# Substitutions in a nanobody directed at an HxlR family transcriptional regulator

Target, an HxlR family transcriptional regulator from the Bacteroidota/Chlorobiota group: MDTTKNISNPYTVTECKTFILPVRDVIDLLGGKWRLPIIIALSFKNHRFKELERQIEGITPRMLSKVLKDLEINGLVNRDVFKTTPITVEYSLTDYGKSLDKVIETVREWGLTHRQKIINK

Starting nanobody: QVQLQESGGGLVQAGGSLRLSCTTSGFSFFPYADSWFRQAPGEEREFVGEIDSADGSTRYADSVKGRFTISRDNAKNTFYLQMNSLKTEDTAVYYCARRYLSSSSSYNPKYYDPWGQGTQVTVSS

Predicted structure:
Amino acid sequence: MDTTKNISNPYTVTECKTFILPVRDVIDLLGGKWRLPIIIALSFKNHRFKELERQIEGITPRMLSKVLKDLEINGLVNRDVFKTTPITVEYSLTDYGKSLDKVIETVREWGLTHRQKIINK
Amino acid sequence: QVQLQESGGGLVQAGGSLRLSCTTSGFSFFPYADSWFRQAPGEEREFVGEIDSADGSTRYADSVKGRFTISRDNAKNTFYLQMNSLKTEDTAVYYCARRYLSSSSSYNPKYYDPWGQGTQVTVSS
Repeated sequence: MDTTKNISNPYTVTECKTFILPVRDVIDLLGGKWRLPIIIALSFKNHRFKELERQIEGITPRMLSKVLKDLEINGLVNRDVFKTTPITVEYSLTDYGKSLDKVIETVREWGLTHRQKIINK
Repeated sequence: QVQLQESGGGLVQAGGSLRLSCTTSGFSFFPYADSWFRQAPGEEREFVGEIDSADGSTRYADSVKGRFTISRDNAKNTFYLQMNSLKTEDTAVYYCARRYLSSSSSYNPKYYDPWGQGTQVTVSS
């Protein structure tokens, strides 16, 4: 909501560094080739590993496993094991992961405006 | 922020028909379902039916199956509840609500956010 920034004195320098770190963390979390596609796939429904592998073109099983583990460590994805025959493992978005909806929407809105500005000059 | 607003409620005789509207505003990036609930006096909110934003599929509570139909007009940002063959037990305040598709629990009101303010439907004998 802040459209104007004032930089003054000791609070602004230290506050800028502190302010930037959380923003950088979100950018790092959503960056890369595979994280956003996986998050988007899980926003539709829960998936098994092989379903995600088939849905995300070009990802290897090793890379998918690595990214899913990273997302799990960051609290964005759950891995649940069900005692079915055969045993079923499902991945799902956590409530924390679902809260990214507004963040991604905001970035998308800005990106659409930016694309229009570049294309329609 | 997504907002929902119901309209179209009123008084109708048993056996009659009524169409409710829910106008939506705001944007959601993750896919969602838009739903109708109802609440009779002294009772908890009851799931009526929903429509999936991704594929347009619908589903309904058993008590209204075959009588109620949900549809959507994306150009108007509106979805509808067409109620036919109304019964006195359909009398309630009707609410529209939204949930993420990734929220797997159907019928539990806690997974829905936001909600409309409600519109009264009264079915007289």

Residues are numbered sequentially along each chain, without an antibody numbering scheme. The site is largely helical. Target Ile39, Ile40, Leu100 and Ile104 form a hydrophobic patch that receives Phe29 and Phe30 of the binder's CDR1. Beside it, target Phe44 meets all three binder loops, while target Lys98, Asp101, Glu105 and Arg108 supply charged surroundings.

All structures and binding outcomes described here are computational predictions, and none has been measured. Each mutant is made from the running best, and its substitutions are carried forward only if it improves on that design.

1. With Ser28Gly/Ser103Asp, the nanobody is predicted to outperform the starting design. In CDR3, Asp103 turns the serine's hydrogen bond to target Lys98 into a salt bridge. In CDR1, Gly28 only grazes target Asp101 and Glu105, as the serine does, but binder Phe27 gains a backbone hydrogen bond to target Lys102. Charge pairing and a more pliable loop may both contribute. This mutant becomes the running best.

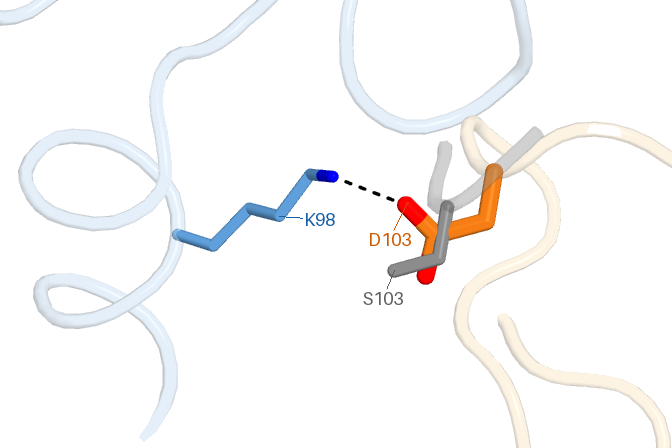
Ser103Asp is shown beside target Lys98, with the old side chain in gray, the new one in orange and the target residue in blue. Dashes in these pictures mark polar contacts in a single prediction; the text goes by what most predictions agree on, which may be fewer bonds.

2. The Ala54Trp/Leu101Ala mutant is predicted to bind more tightly than the running best. Binder positions 54 (CDR2) and 101 (CDR3) rest against target Phe44 both before and after, while the Phe27 hydrogen bond to target Lys102 disappears. A broad indole at one position and a small methyl group at the other may fit the target's ring better, although their effects cannot be separated. Both substitutions are kept.

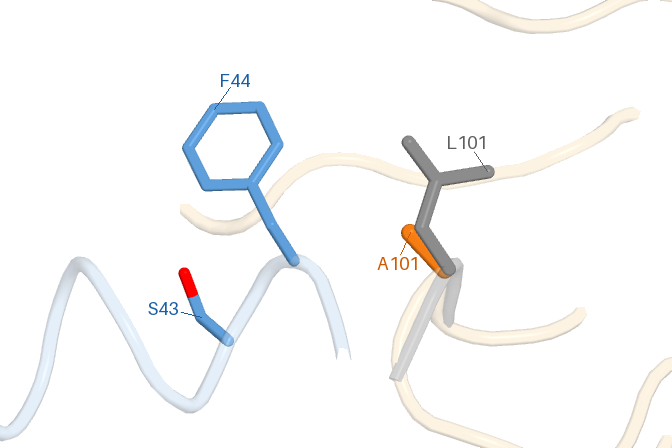
Leu101Ala is shown with target Ser43 and Phe44.

3. For Gly28Thr/Ala101Leu, the computed strength of binding shrinks sharply. Thr28 loses the glycine's faint contact with target Glu105, and the restored Leu101 still meets target Phe44. Binder Phe30 gains target Ile40, but binder Asp103 now lies near the like charge of target Asp95. That repulsion, or a branched residue constraining CDR1, could underlie the loss.

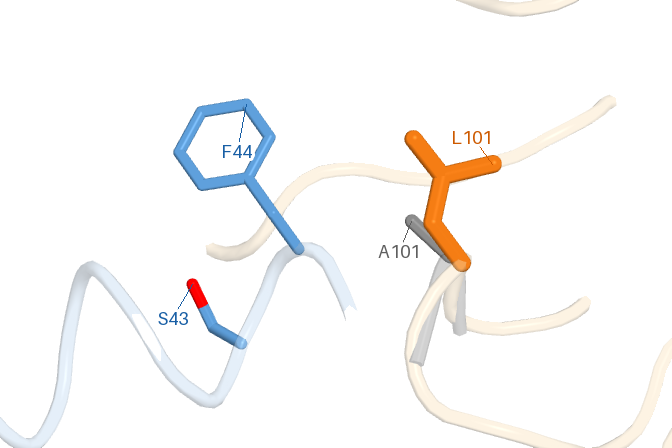
Ala101Leu is shown with target Ser43 and Phe44.

4. With Tyr100Arg/Ala101Phe present, the binder's hold is expected to loosen greatly. In the running best, Tyr100 lies against target Lys98 and Asp101 and hydrogen bonds to the latter. The mutant cannot be placed reliably, so any explanation is tentative: arginine may be repelled by the lysine, and phenylalanine may crowd target Phe44.

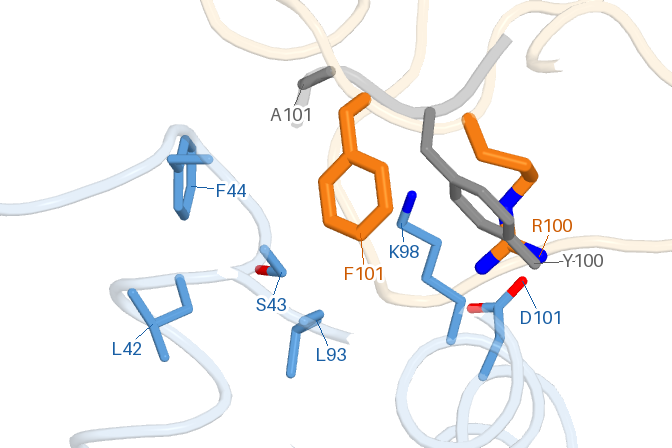
Tyr100Arg/Ala101Phe is laid onto the earlier pose, among target Leu42, Ser43, Phe44, Leu93, Lys98 and Asp101.

5. Were the binder to take on Phe27Val/Ser102Tyr, the predicted result would be a loss of binding. Phe27 packs against target Lys102 and Glu105, whereas the smaller valine only brushes target Glu105 and Glu109. Binder Tyr102 keeps the main-chain hydrogen bond with target Ser43 and reaches target Lys98, but binder Tyr100 loses its packing on that lysine and on target Asp101. The two tyrosines may compete for one surface.

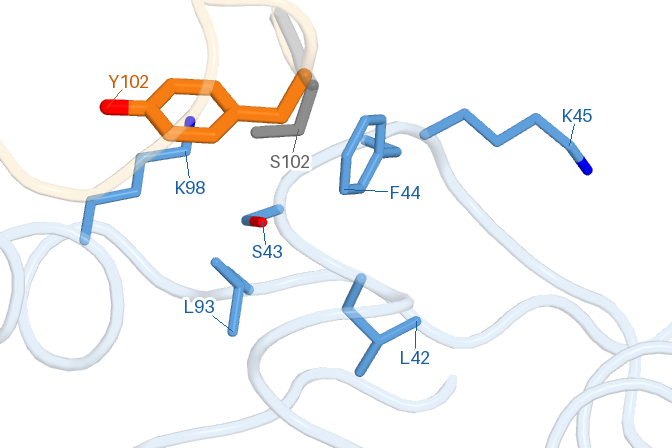
Ser102Tyr is shown among target Leu42, Ser43, Phe44, Lys45, Leu93 and Lys98.

6. The modelled interface of Pro31Ile/Ala101Phe is far poorer than that of the running best. Binder Pro31 normally sits on target Ser43 and Phe44, with binder Ala101 against the same ring. No dependable pose emerges for the mutant. Losing proline's rigidity in CDR1 and adding bulk in CDR3 are both plausible causes.

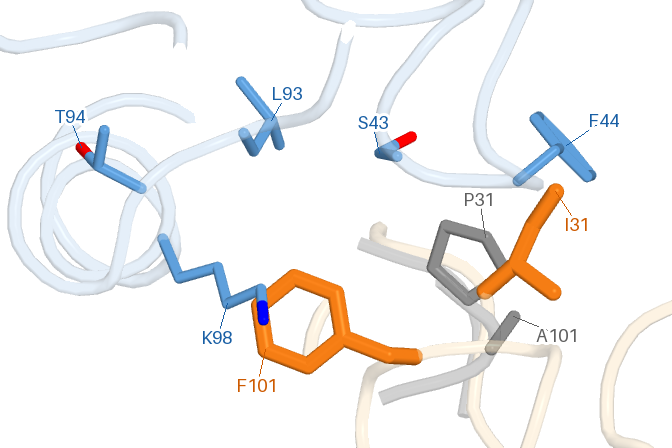
Pro31Ile/Ala101Phe is laid onto the earlier pose, with target Ser43, Phe44, Leu93, Thr94 and Lys98.

7. If Gly28Thr/Phe30Leu is introduced, the running best is predicted to remain much the better binder. Its Phe30 nestles among target Ile39, Ser43, Leu93, Lys98, Leu100, Asp101 and Ile104. The mutant's position on the target is uncertain, but leucine may underfill this pocket, and threonine may restrict the loop leading into it.

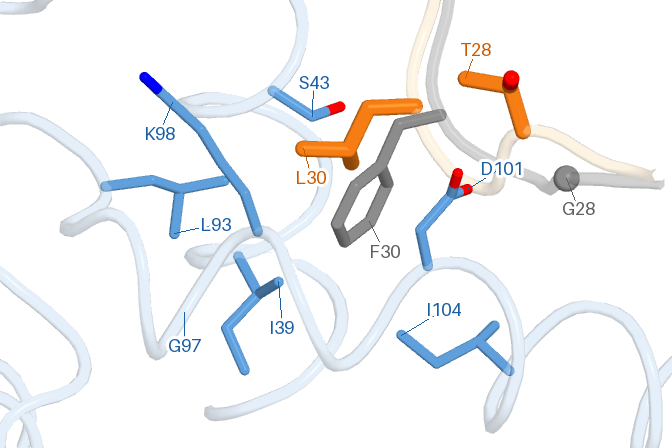
Gly28Thr/Phe30Leu is laid onto the earlier pose, with target Ile39, Ser43, Leu93, Gly97, Lys98, Asp101 and Ile104.

8. The Tyr100Lys/Ser102Lys mutant is predicted to bind far less tightly than the running best. It removes the ring that covers target Lys98 and Asp101, along with the small side chain against target Ser43, and no reliable arrangement is found. Two added positive charges near target Lys98 may outweigh any attraction to the aspartate.

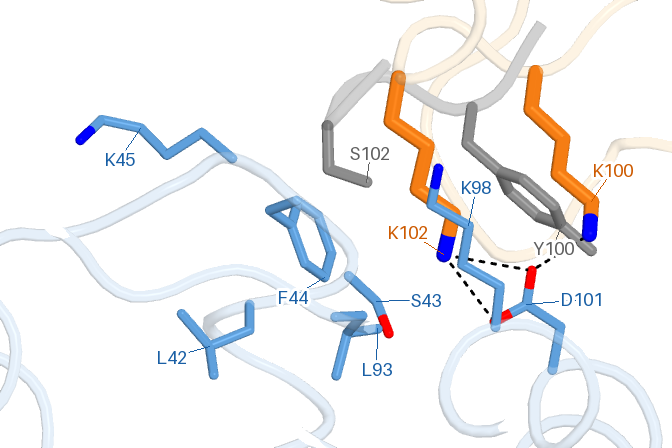
Tyr100Lys/Ser102Lys is shown among target Leu42, Ser43, Phe44, Lys45, Leu93, Lys98 and Asp101.

9. For Gly28Ser/Tyr100Ser, the predicted strength of binding falls steeply, and the complex has no trustworthy geometry. Serine at binder position 100 is too short to reproduce the tyrosine's packing on target Lys98 and Asp101. Since the starting design accommodates Ser28, the missing ring is the likelier cause, although it is not tested alone.

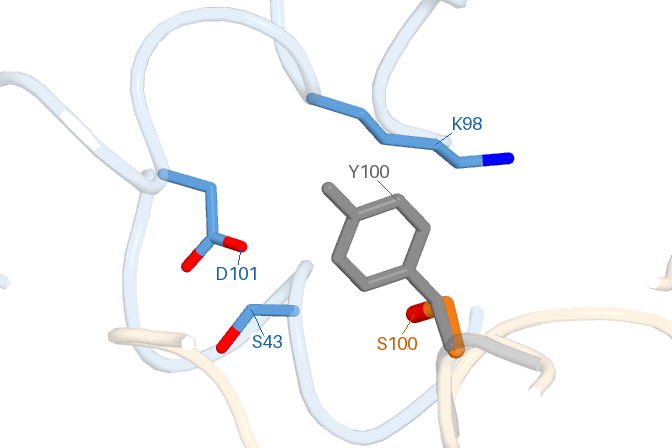
Tyr100Ser is laid onto the earlier pose, beside target Ser43, Lys98 and Asp101.

10. Provided Phe27His/Tyr100Trp is present, the binder's hold is expected to tighten. Trp100 gives up the hydrogen bond to target Asp101 but still packs against it and target Lys98. His27 touches target Lys102 and Glu105 more lightly than phenylalanine, and binder Phe29 gains a hydrogen bond between its main chain and that of target Asp101. This suggests that a broad ring matters more at binder position 100 than a hydroxyl. The mutant becomes the running best.

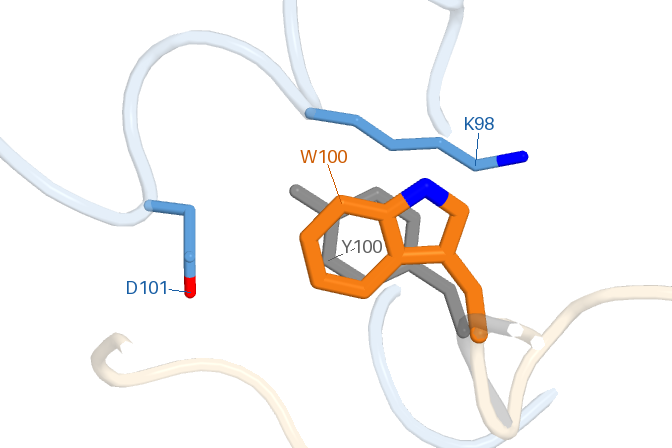
Tyr100Trp is shown with target Lys98 and Asp101.

11. Adopting Gly28Thr/Trp54Gly would bring a large predicted loss of binding. Without a side chain, binder position 54 no longer reaches target Phe44. Binder His27 gains packing and a hydrogen bond with target Glu105, but binder Phe29 loses target Ile40 and its new main-chain bond, and binder Phe30 loses target Ile39. Both CDR1 and CDR2 therefore appear less well seated.

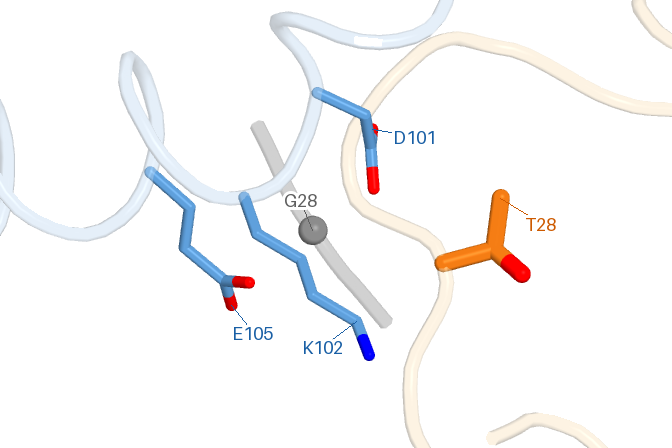
Gly28Thr is shown with target Asp101, Lys102 and Glu105.

12. The interface computed for His27Phe/Trp100Arg is much worse than that of the running best, and its contacts cannot be assigned with confidence. Earlier running bests carry Phe27, so suspicion falls on the arginine, which replaces the indole lying against target Lys98 with a flexible, positively charged side chain.

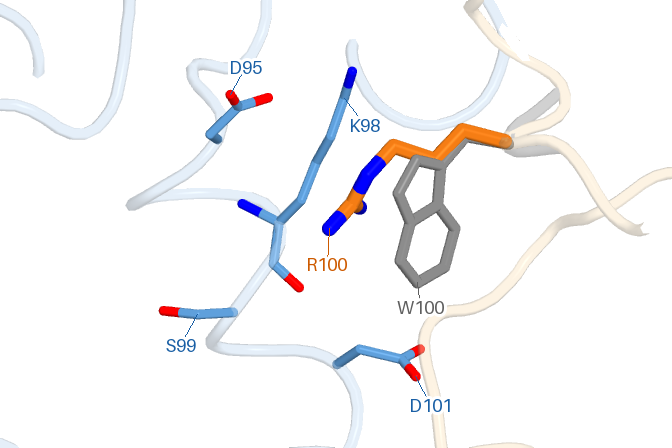
Trp100Arg is laid onto the earlier pose, with target Asp95, Lys98, Ser99 and Asp101.

13. If His27Tyr/Phe29Leu is made, the running best is predicted to stay far ahead as a binder. Tyr27 remains peripheral, like the histidine. Leu29 keeps target Ile104 and Glu105 but loses target Ile40, Arg108 and the bond to the main chain of Asp101. Although binder Phe30 picks up Ile40, leucine seems too small to span the surface that the Phe29 ring covers.

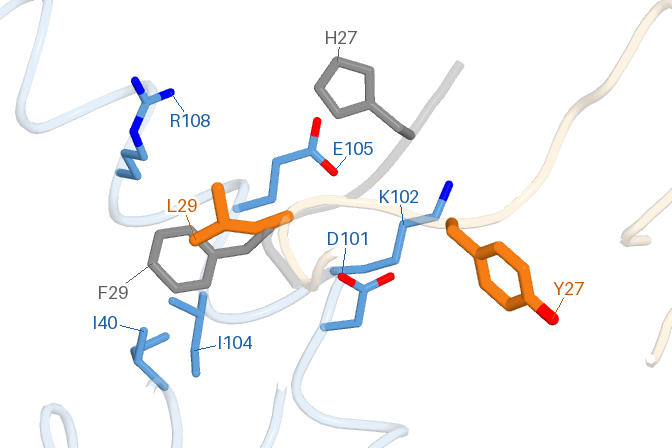
His27Tyr/Phe29Leu is shown among target Ile40, Asp101, Lys102, Ile104, Glu105 and Arg108.

14. Gly28Thr/Phe30Leu, now made alongside His27 and Trp100, is predicted to bind far more weakly than the running best. Leu30 retains target Ser43, Asp101 and Ile104 but loses Ile39, Leu93, Lys98 and Leu100, consistent with an underfilled pocket. As in mutant 11, binder His27 gains a hydrogen bond to target Glu105 while binder Phe29 loses target Ile40 and a main-chain bond, so the shared Thr28 may also shift the loop.

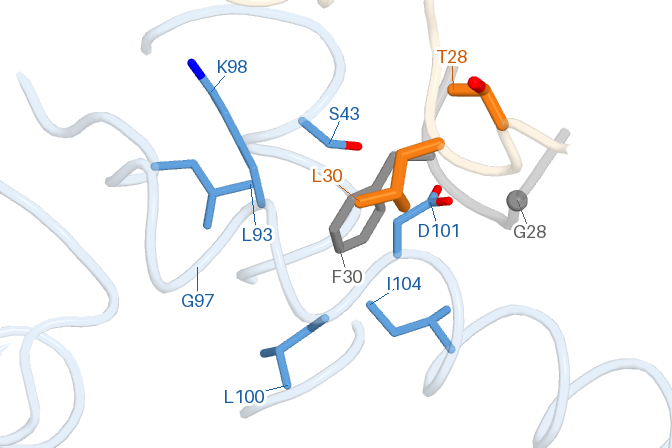
Gly28Thr/Phe30Leu is shown among target Ser43, Leu93, Gly97, Lys98, Leu100, Asp101 and Ile104.

15. For His27Tyr/Ala101Thr, modelled binding weakens greatly. The light contacts at binder position 27 are unchanged, but Thr101 only skims target Ser43 and Phe44, whereas alanine packs against the ring. Main-chain hydrogen bonds vanish between binder Ser102 and target Ser43, and between binder Phe29 and target Asp101. The branched threonine may push CDR3 away, though Tyr27 could share responsibility.

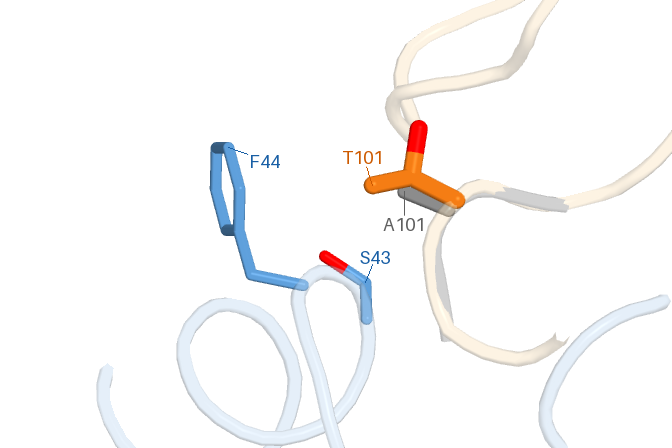
Ala101Thr is shown with target Ser43 and Phe44.

16. With His27Asn/Phe29Ile in place, the binder's hold is expected to loosen. Asn27 stays at the margin of the interface. Ile29 preserves the backbone hydrogen bonds and packs against target Ile40, Asp101, Ile104 and Glu105, but falls short of Arg108, while binder Phe30 also gains Ile40. Keeping more of the phenylalanine's contacts may explain why the loss is milder than in mutant 13.

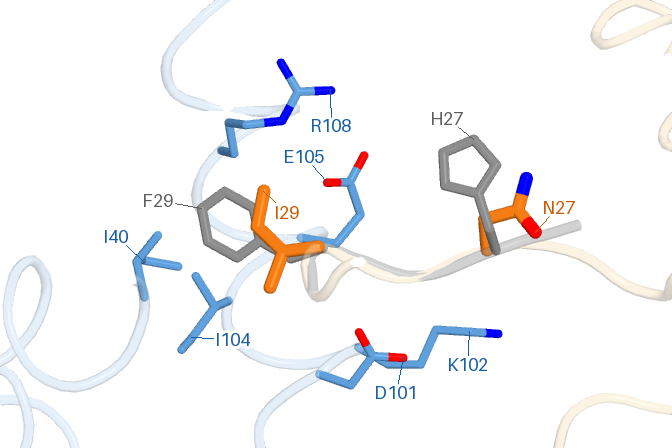
His27Asn/Phe29Ile is shown among target Ile40, Asp101, Lys102, Ile104, Glu105 and Arg108.

17. Were the binder to acquire Phe30Trp/Trp100Gln, the predicted result would be a severe loss of binding. No convincing pose is available to explain it. Tryptophan may be too large for the pocket between target Ile39, Leu100 and Ile104, and glutamine offers target Lys98 no aromatic face.

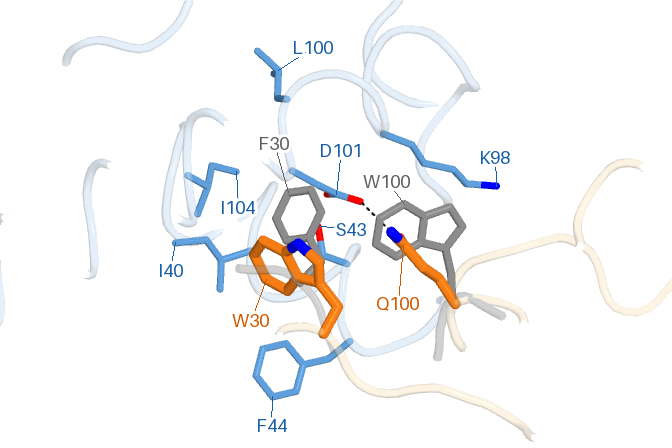
Phe30Trp/Trp100Gln is shown among target Ile40, Ser43, Phe44, Lys98, Leu100, Asp101 and Ile104.

18. The predicted interface of Gly28Tyr/Trp54Ile is far worse than that of the running best. Ile54 makes no lasting contact in place of the tryptophan's packing on target Phe44, and Tyr28, despite its size, merely brushes target Asp101 and Lys102. Binder His27 gains a hydrogen bond to target Glu105, but the CDR1 phenylalanines lose target Ile39, Ile40 and a main-chain bond. This repeats the pattern of mutant 11, which alters the same positions.

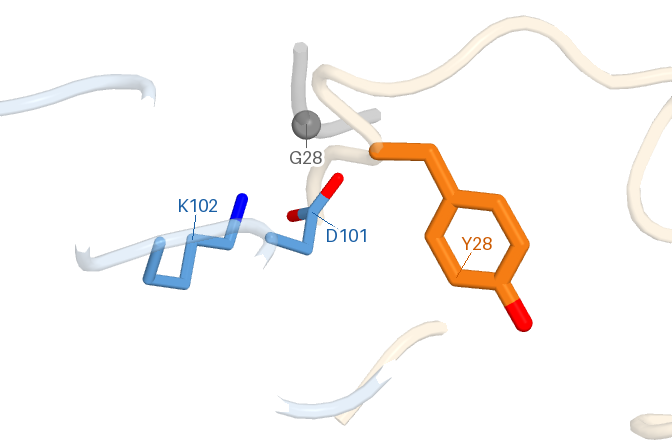
Gly28Tyr is shown beside target Asp101 and Lys102, with the old binder laid onto the new pose.

The best design overall is mutant 10, which carries Phe27His/Ser28Gly/Ala54Trp/Tyr100Trp/Leu101Ala/Ser103Asp. Its interface is modelled with confidence, and it is predicted to bind far better than the starting nanobody.

Final sequence: QVQLQESGGGLVQAGGSLRLSCTTSGHGFFPYADSWFRQAPGEEREFVGEIDSWDGSTRYADSVKGRFTISRDNAKNTFYLQMNSLKTEDTAVYYCARRWASDSSSYNPKYYDPWGQGTQVTVSS

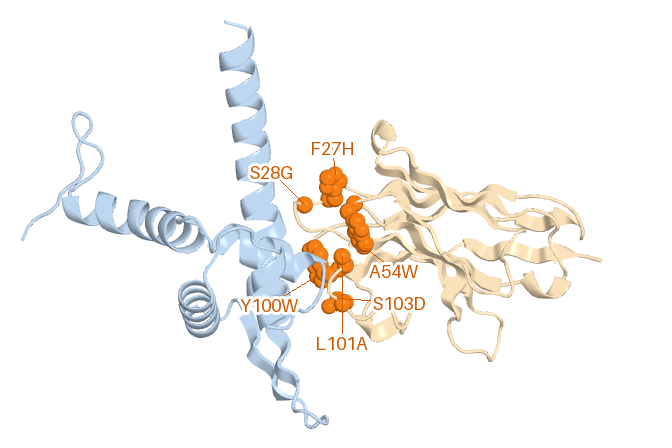
The final complex is shown with the target in pale blue, the binder in pale orange and the side chains that differ from the start as orange spheres.

The predictions favor a binder anchored by Phe29 and Phe30, whose rings cover the target's hydrophobic patch while their backbone bonds to target Asp101. Around target Phe44, they favor binder Pro31, a large aromatic residue at position 54 and a small one at 101. At target Lys98, they favor an aromatic ring at binder position 100 and an aspartate at 103, with a compact Ser102 bonding to the main chain of target Ser43. Glycine is preferred at binder position 28, probably for loop geometry, while position 27 needs little direct contact.

The changes to avoid in the binder are aliphatic replacements for either anchoring phenylalanine, a larger ring at 30, loss of the proline at 31 or the indole at 54, bulk or branching at 28 and 101, long side chains at 102, and basic or nonaromatic polar residues at 100. Because every mutant carries two substitutions, each of these preferences is an inference, and it is firmest where several mutants agree.